Fitting a minibinder to a helical surface on an archaeal PadR family regulator

The chemical problem at this site on an archaeal PadR family transcriptional regulator was one of mixed character. Aromatic and aliphatic side chains lay among charged groups and exposed loop backbone, so a partner had to cover greasy surface without stranding polar atoms. The binder was a 65-residue miniprotein. Every complex here was modeled, and every binding outcome is a prediction from those models, not a measurement.

Target sequence: MSIISNMEIAILGLICEKPMHGYEIEKTIEDRNMRHWTEISLPSIYKILKKLEEKELIKSAIKLSKNNVAQKIYTATENGQTALKNSLIDILSNVEKTTWRIDLAIANLCFLNKQERQEALKKYIQSIDEAISVYESVERYFQEHNYPQSDHALATRPIMHLRTEKEWAKQFMEIGEKDE

Starting binder: EEEEEEEEEESGFSRREVAWLLISALQHFESKGHFSKKAKKIFKAILDNADNPKVIKKFKKFLKK

Predicted starting complex, target first:
Amino acid sequence: MSIISNMEIAILGLICEKPMHGYEIEKTIEDRNMRHWTEISLPSIYKILKKLEEKELIKSAIKLSKNNVAQKIYTATENGQTALKNSLIDILSNVEKTTWRIDLAIANLCFLNKQERQEALKKYIQSIDEAISVYESVERYFQEHNYPQSDHALATRPIMHLRTEKEWAKQFMEIGEKDE
Amino acid sequence: EEEEEEEEEESGFSRREVAWLLISALQHFESKGHFSKKAKKIFKAILDNADNPKVIKKFKKFLKK
Repeated sequence: MSIISNMEIAILGLICEKPMHGYEIEKTIEDRNMRHWTEISLPSIYKILKKLEEKELIKSAIKLSKNNVAQKIYTATENGQTALKNSLIDILSNVEKTTWRIDLAIANLCFLNKQERQEALKKYIQSIDEAISVYESVERYFQEHNYPQSDHALATRPIMHLRTEKEWAKQFMEIGEKDE
Repeated sequence: EEEEEEEEEESGFSRREVAWLLISALQHFESKGHFSKKAKKIFKAILDNADNPKVIKKFKKFLKK
């Protein structure tokens, strides 16, 4: 099984939706803000298309536009559709290791006094509450308009993480209140 | 070289585009460290105008900056 990168998965997924010209891929990546999930840069899109074609996951053909300009159109191969499916299954099947920037502060907590720790953690909790409020409004919109559960998950999953983080922070503040 | 006017689809694609905008906006403002009053107002404007393709296009352009 060949290993394909997150950038390759993202672009392959677009082409699996329908045949696309290179400019359509560029526009779609910008319109959907796909750089948030992957590290796709515009200069790298065509390099990625070349790699996908070399791996025989997509193929290209020259087609004339309505202005008689030669343009490449990309289509997914059967191998490309299978590789996409396998990659998505792999992502869904394996928990990803995550590093948390707050762990750096916790590991170096000794450089802060009790008051500094408590004030920072209160602000941390407030920022969590602000984020939860926004995610909840988006989830409410998805529910009211009967969006698929996959859309709901992109809102409810962050809410659950944020609630858990808030509970941890409150408990951590309670422990620190007992310290000298 | 003229730019082709994209045709707006009134079908399920329009709903898909709204979902992508909302999710992208969440992630955009999350990356800025916190959700300010300004961010909350922007979300309300997006949610209140989600069925208007011209407004959605305007917010997509805003989020690219």

A script chose the substitutions, and each candidate was compared with the parent sequence, meaning the best design up to that point.

The first candidate was p.Arg15Pro. In the binder's second helix, Arg15 hydrogen-bonded to the target's His145 backbone and used its own backbone to bond to the target's Tyr147, against which it also rested. Binding was expected to decrease sharply, and the change was dropped. No reliable complex emerged. Proline lacks both an amide hydrogen and a long polar side chain, which may have disrupted this attachment.

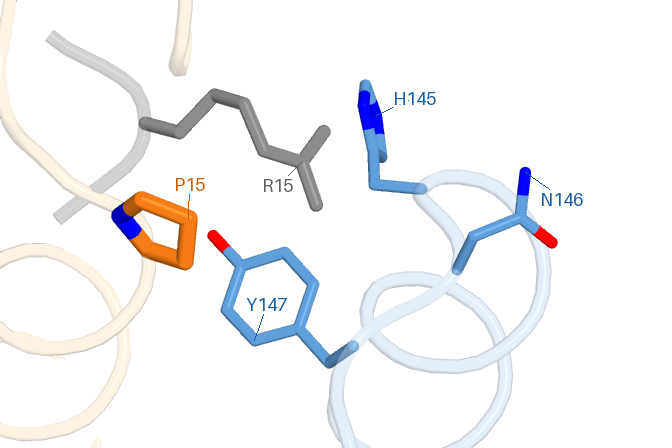
Binder p.Arg15Pro beside target His145, Asn146 and Tyr147, with the old side chain gray, the new one orange and target residues blue. These views use one predicted model apiece and draw its polar contacts as dashes; the text counts only contacts that most of the models share.

Next came p.Glu17Asp/p.Lys44Gln/p.Asn52Ser, at binder positions with no consistent target contact. Predicted affinity matched that of the parent sequence, which was retained. Asp17 formed a salt bridge to the target's Arg32, but the binder shifted and its Lys64 lost one to the target's Asp31, so gains and losses perhaps cancelled.

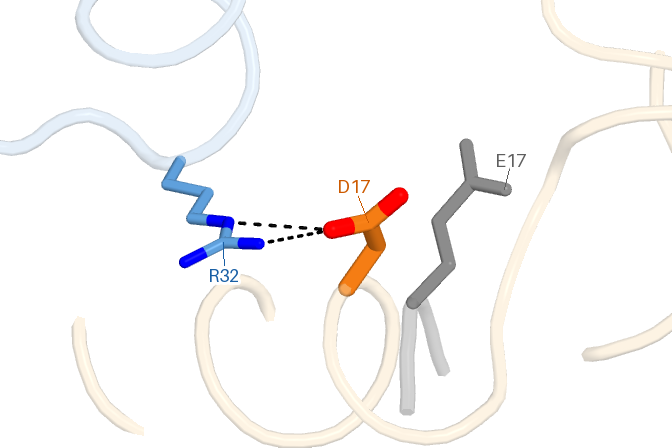
Binder p.Glu17Asp with target Arg32.

In p.Glu4Ser/p.Phe35Tyr/p.Leu47Trp, binder Glu4 had no stable contact, loop residue Phe35 lay against the target's Glu130, Ala131, Val134 and Tyr135, and third-helix Leu47 against its Ser137 and Tyr141. The candidate was predicted to grip far more loosely and was discarded. The model could not place it confidently. Crowding by tryptophan was plausible, but no substitution could be singled out.

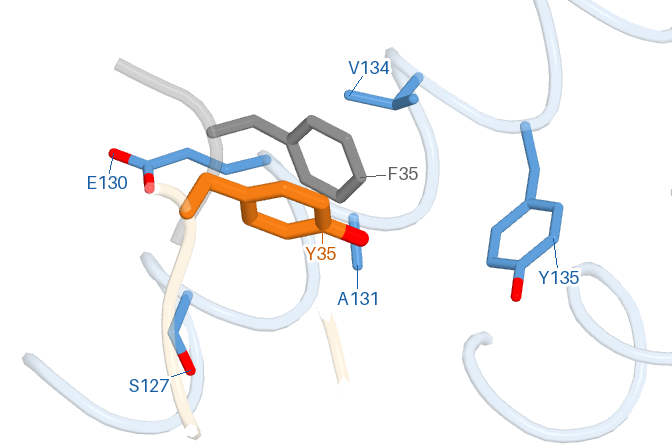
Binder p.Phe35Tyr with target Ser127, Glu130, Ala131, Val134 and Tyr135.

The substitution p.Glu3Asp shortened a first-helix side chain that made no lasting target contact. Per the model, it probably enhanced recognition, and it became the parent sequence. Asp3 also stayed unengaged, and binder Lys40 left the target's Val134, so the contacts did not explain the gain.

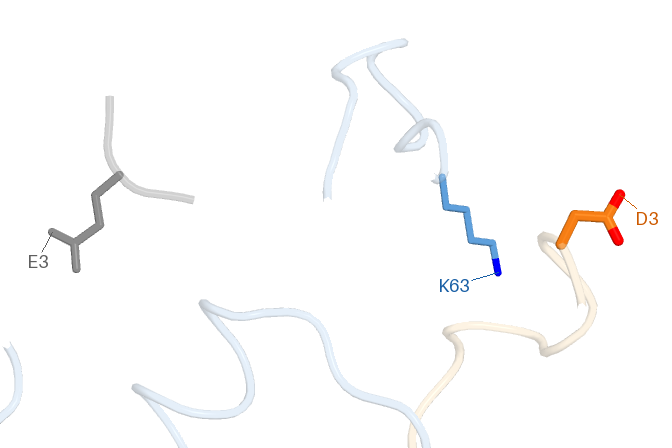
Binder p.Glu3Asp with target Lys63, the old binder laid onto the new pose.

With p.Arg16Met, the binder's second helix gave up an arginine that was salt-bridged to the target's Asp151. Binding was expected to fall steeply, so arginine stayed. No dependable pose was found. Methionine has reach but no charge, suggesting that this position needed a partner for the target's acidic groups.

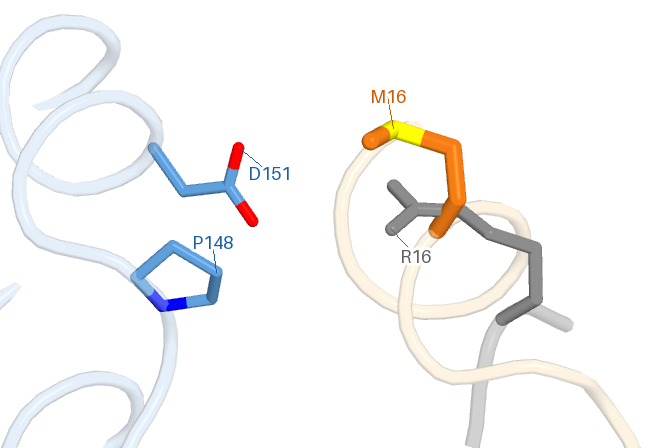
Binder p.Arg16Met with target Pro148 and Asp151.

For p.Leu22Tyr/p.Ser31His/p.Lys40Met, binder Leu22 had nestled against the target's Val138, Tyr141 and Phe142, Ser31 had grazed its His36, and Lys40 had rested on its Glu130. The prediction was a large loss in affinity, and the parent sequence stood. Again the placement was uncertain. Tyrosine might have overfilled the space at 22, though the other changes could have contributed.

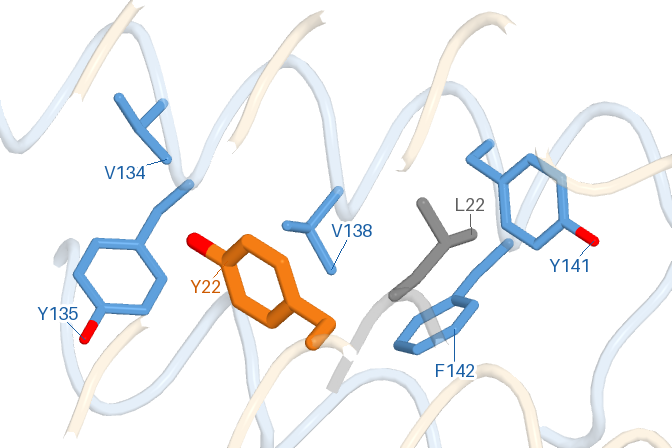
Binder p.Leu22Tyr with target Val134, Tyr135, Val138, Tyr141 and Phe142.

The candidate p.Trp20Ser/p.Leu26Ala/p.Lys60Gln altered two second-helix residues and one in the fourth helix. Binder Trp20 had covered the target's Arg32 and Trp37, Leu26 had met its Tyr135 and Val138, and Lys60 had brushed its Asp31. The binder was predicted to grip more tightly, and all three changes were carried forward. Ser20 hydrogen-bonded to the target's Arg32 backbone, Ala26 still touched its Tyr135, and Gln60 remained marginal. The pose moved, bringing binder Phe13 onto the target's Asp31 and switching binder Arg16 from the target's Asp151 to its Glu17. Smaller side chains may have let the helix settle differently, and the original salt bridge was evidently replaceable.

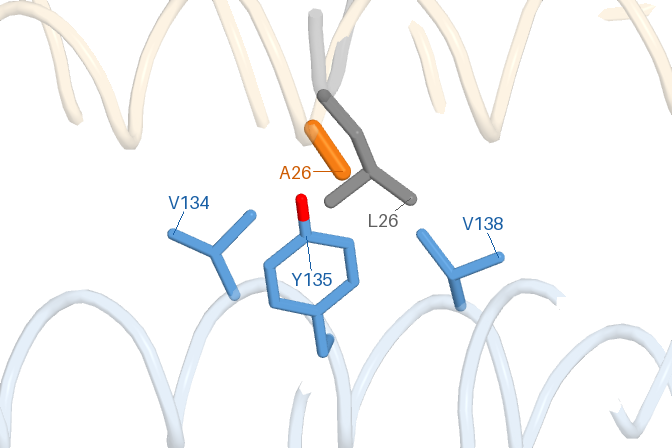
Binder p.Leu26Ala with target Val134, Tyr135 and Val138.

Then came p.Glu2Tyr/p.Arg15Met/p.Leu21Ile. Binder Glu2 had skimmed the target's Asn67, and Leu21 its Arg32 and Asn33, while Arg15 now bonded to the backbone of its His145 and Asn146 as well as to Tyr147. The model suggested that recognition was left intact, and nothing was adopted. Met15 lost the first two bonds but kept both the backbone bond and the packing with the target's Tyr147. Binder Ile21 met the target's Arg32, and binder Val18 reached its Tyr147, so added packing may have compensated.

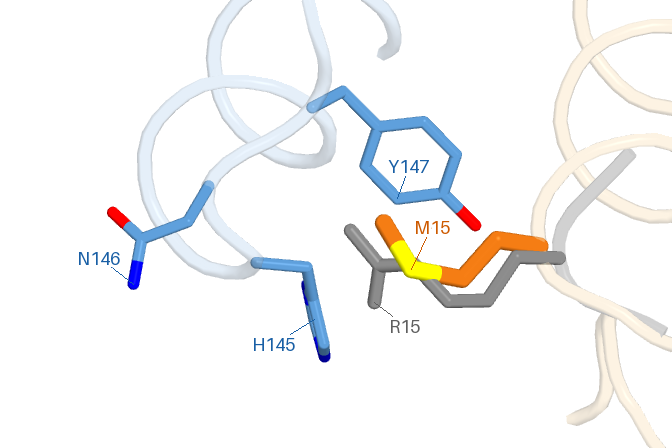
Binder p.Arg15Met with target His145, Asn146 and Tyr147.

In p.Glu17Asp/p.Ser20Gln/p.Gln27Ala, binder Glu17 had lain against the target's Asp31 and Arg32, Ser20 had bonded to that arginine's backbone, and Gln27 had just reached the target's Tyr135. Binding was expected to stay level, leaving the parent sequence unchanged. Asp17 gained a salt bridge to the target's Arg32 but remained near its like-charged Asp31. Gln20 exchanged the hydrogen bond for contact with the target's Trp37, and Ala27 touched its His36. This region seemed to accept several arrangements.

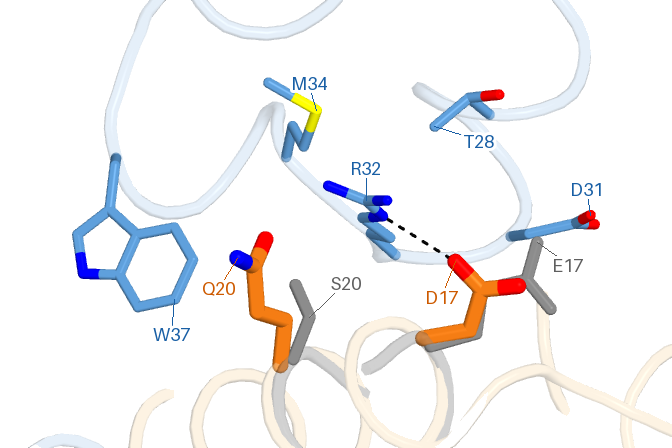
Binder p.Glu17Asp/p.Ser20Gln with target Thr28, Asp31, Arg32, Met34 and Trp37.

The set p.Glu2Gln/p.Glu10Tyr/p.Phe43Asn replaced the binder's peripheral Glu2, its Glu10, which paired with the target's Lys27, and its third-helix Phe43, which covered the target's Val134 and Val138. Computed affinity dropped greatly, and the set was rejected. Gln2 and Tyr10 found no regular partner. Asn43 hydrogen-bonded to the target's Ser137 but left its Val138. A small amide was probably poor cover for valines, although the lost salt bridge could also have mattered.

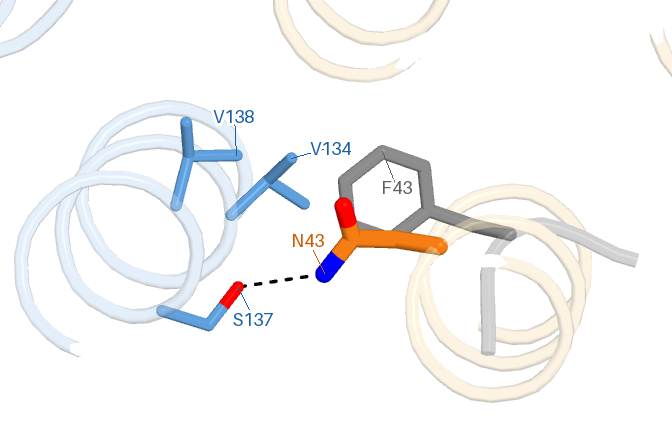
Binder p.Phe43Asn with target Val134, Ser137 and Val138.

With p.Phe13Leu/p.Arg15Ser/p.Leu47Asn, the residues at stake were binder Phe13 on the target's Asp31, Arg15 at its His145 to Tyr147 stretch, and Leu47 on its Ser137. The predicted grip was much looser, so none was kept. Leu13 preserved its contact, Ser15 held only the target's Tyr147, and Asn47 moved to its Tyr141. Since the Met15 candidate had tolerated losing the same hydrogen bonds, the likelier causes were serine's shortness or reduced hydrophobic surface at 13 and 47.

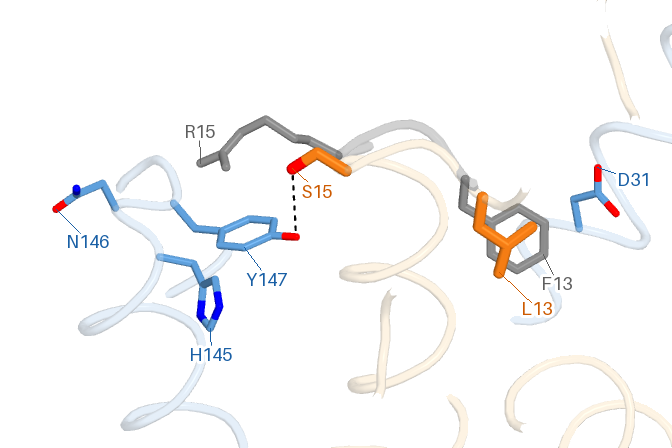
Binder p.Arg15Ser/p.Phe13Leu with target Asp31, His145, Asn146 and Tyr147.

The substitution p.Lys65Phe changed the binder's C-terminal residue, which had no persistent target contact. Per the model, recognition was probably unaffected, and lysine remained. Phe65 found no partner either, so its ring presumably had nothing to offer there.

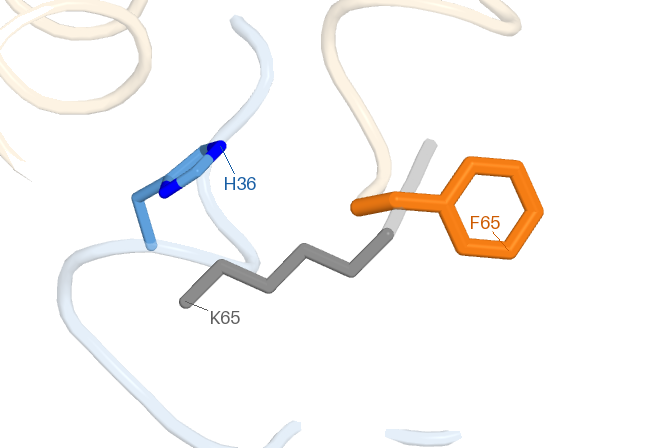
Binder p.Lys65Phe with target His36.

In p.Val18Ile/p.Glu30Arg/p.Phe35Tyr, binder Val18 had touched the target's Tyr141. Second-helix Glu30 had rested on the target's Ala131 and Tyr135, hydrogen-bonding to the latter, while Phe35 lay on its Val134 with a backbone bond to its Glu130. Binding was expected to decrease substantially, and the candidate was set aside. Ile18 kept its contact and Tyr35 added packing on the target's Glu130 and Ala131, but Arg30 abandoned its former partners for the target's Leu162. That vacated patch was a plausible cause.

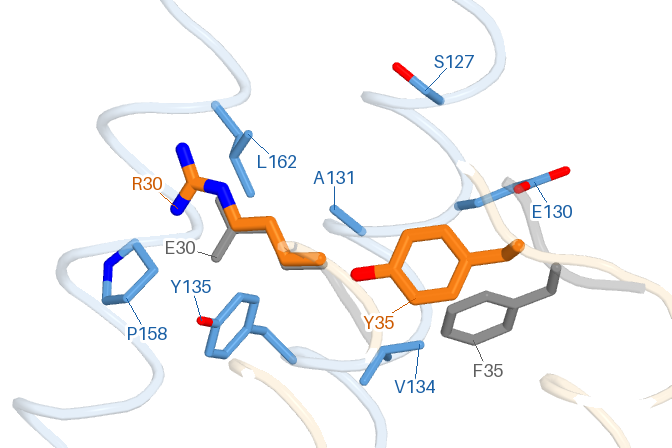
Binder p.Phe35Tyr/p.Glu30Arg with target Ser127, Glu130, Ala131, Val134, Tyr135, Pro158 and Leu162.

Next, p.Glu6Ala/p.Arg15Lys/p.Phe43Met replaced the binder's unengaged Glu6, its Arg15 at the target's His145 to Tyr147 stretch, and its Phe43 over the target's Val134 and Val138. The model showed a loss in affinity, and the parent sequence was retained. Ala6 stayed out of contact, Lys15 lost the bond to the target's Asn146, and Met43 no longer reached its Val138. Thinner coverage of the valines may have contributed.

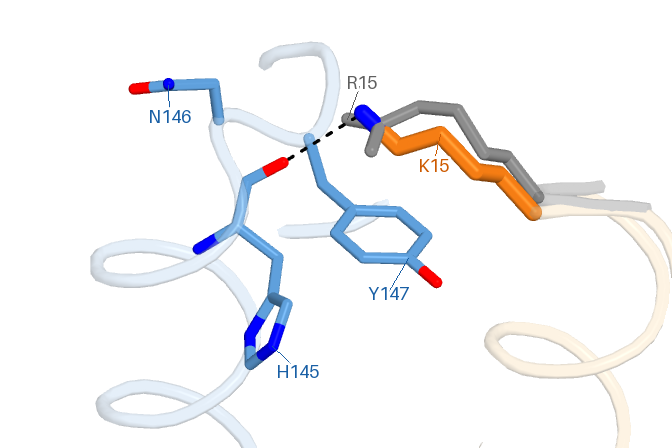
Binder p.Arg15Lys with target His145, Asn146 and Tyr147.

The candidate p.Glu30Val/p.Phe35Tyr/p.Lys57Arg revisited binder Glu30, on the target's Ala131 and Tyr135, and Phe35, at its Glu130 and Val134. It also changed fourth-helix Lys57, which sat near the target's like-charged Lys27. The binder was predicted to grip more tightly, and this became the parent sequence. Val30 gave up the hydrogen bond but contacted the target's Ala131, Val134 and Tyr135, Tyr35 covered its Glu130, Ala131 and Val134, and Arg57 had no regular contact. Better nonpolar packing and relief of repulsion were both reasonable explanations. Tyr35 had also appeared in two losing candidates, so it could not be credited alone.

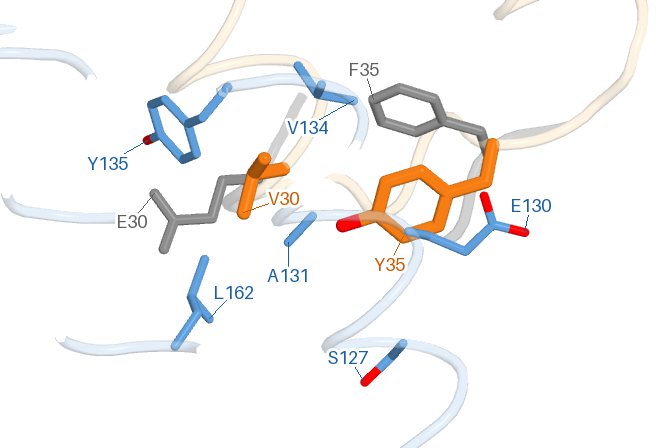
Binder p.Phe35Tyr/p.Glu30Val with target Ser127, Glu130, Ala131, Val134, Tyr135 and Leu162.

For p.Arg15Pro/p.Gln27Asp/p.Phe43Leu, binder Arg15 and Phe43 had their familiar partners, the target's His145 to Tyr147 stretch and its two valines, while Gln27 bonded to the target's Trp37 and leaned on its Tyr135. Per the model, recognition was probably severely impaired, and the changes were dropped. In a shifted pose, Asp27 bonded to the target's His36 and Tyr135, Leu43 still touched both valines, and Pro15 retained only the target's Tyr147. Proline was the main suspect, having been very costly alone.

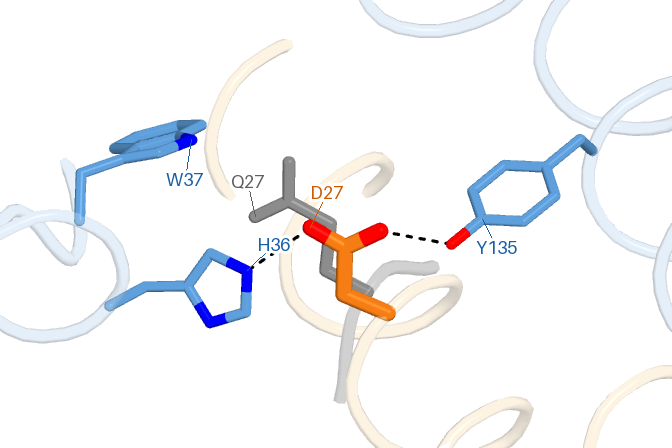
Binder p.Gln27Asp with target His36, Trp37 and Tyr135.

The substitution p.Glu9Arg reversed a charge in the binder's first helix, at a position without stable target contact. Binding was expected to stay level, and glutamate was kept. Arg9 likewise stayed clear of the target, which probably explained the indifference.

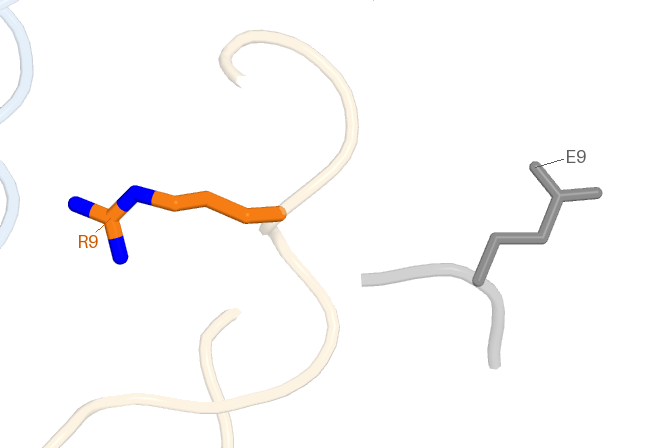
Binder p.Glu9Arg, the old binder laid onto the new pose, with no target residue close enough to draw.

The best design overall was therefore p.Glu3Asp/p.Trp20Ser/p.Leu26Ala/p.Glu30Val/p.Phe35Tyr/p.Lys57Arg/p.Lys60Gln. It had a confidently modeled interface and was predicted to bind far better than the starting binder.

Final binder: EEDEEEEEEESGFSRREVASLLISAAQHFVSKGHYSKKAKKIFKAILDNADNPKVIRKFQKFLKK

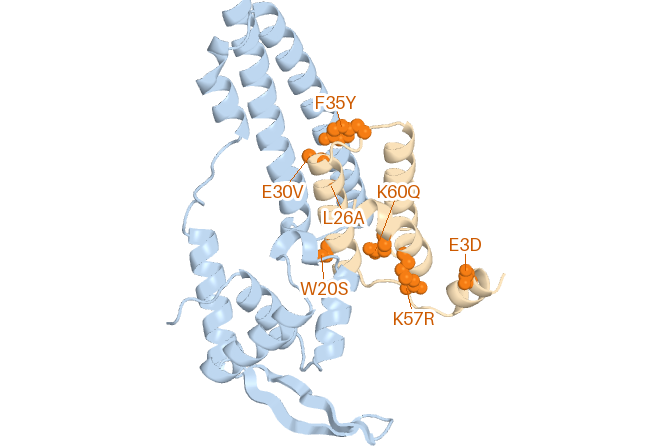
The whole final complex, with the target pale blue, the binder pale orange and side chains that differ from the start as orange spheres.

The predictions favored nonpolar cover along the target's helix from Glu130 to Phe142, supplied by binder Val18, Ala19, Leu22, Val30, an aromatic ring at 35, Phe43 and Leu47, with Ile23 reaching the target's Trp37 and Leu154. They favored small residues at binder positions 20 and 26, at least in combination, although glutamine was tolerated at 20. At the edges, they favored a long side chain at binder position 15, arginine or methionine, against the target's Tyr147, and binder Arg16 paired with a target carboxylate.

The clearest things to avoid, by these predictions, were proline at binder position 15 and methionine in place of Arg16. Tyrosine at 22, arginine at 30 and replacements of Phe43 or Leu47 also looked risky, though each was tested only alongside other substitutions. New hydrogen bonds or salt bridges did not by themselves ensure better predicted binding.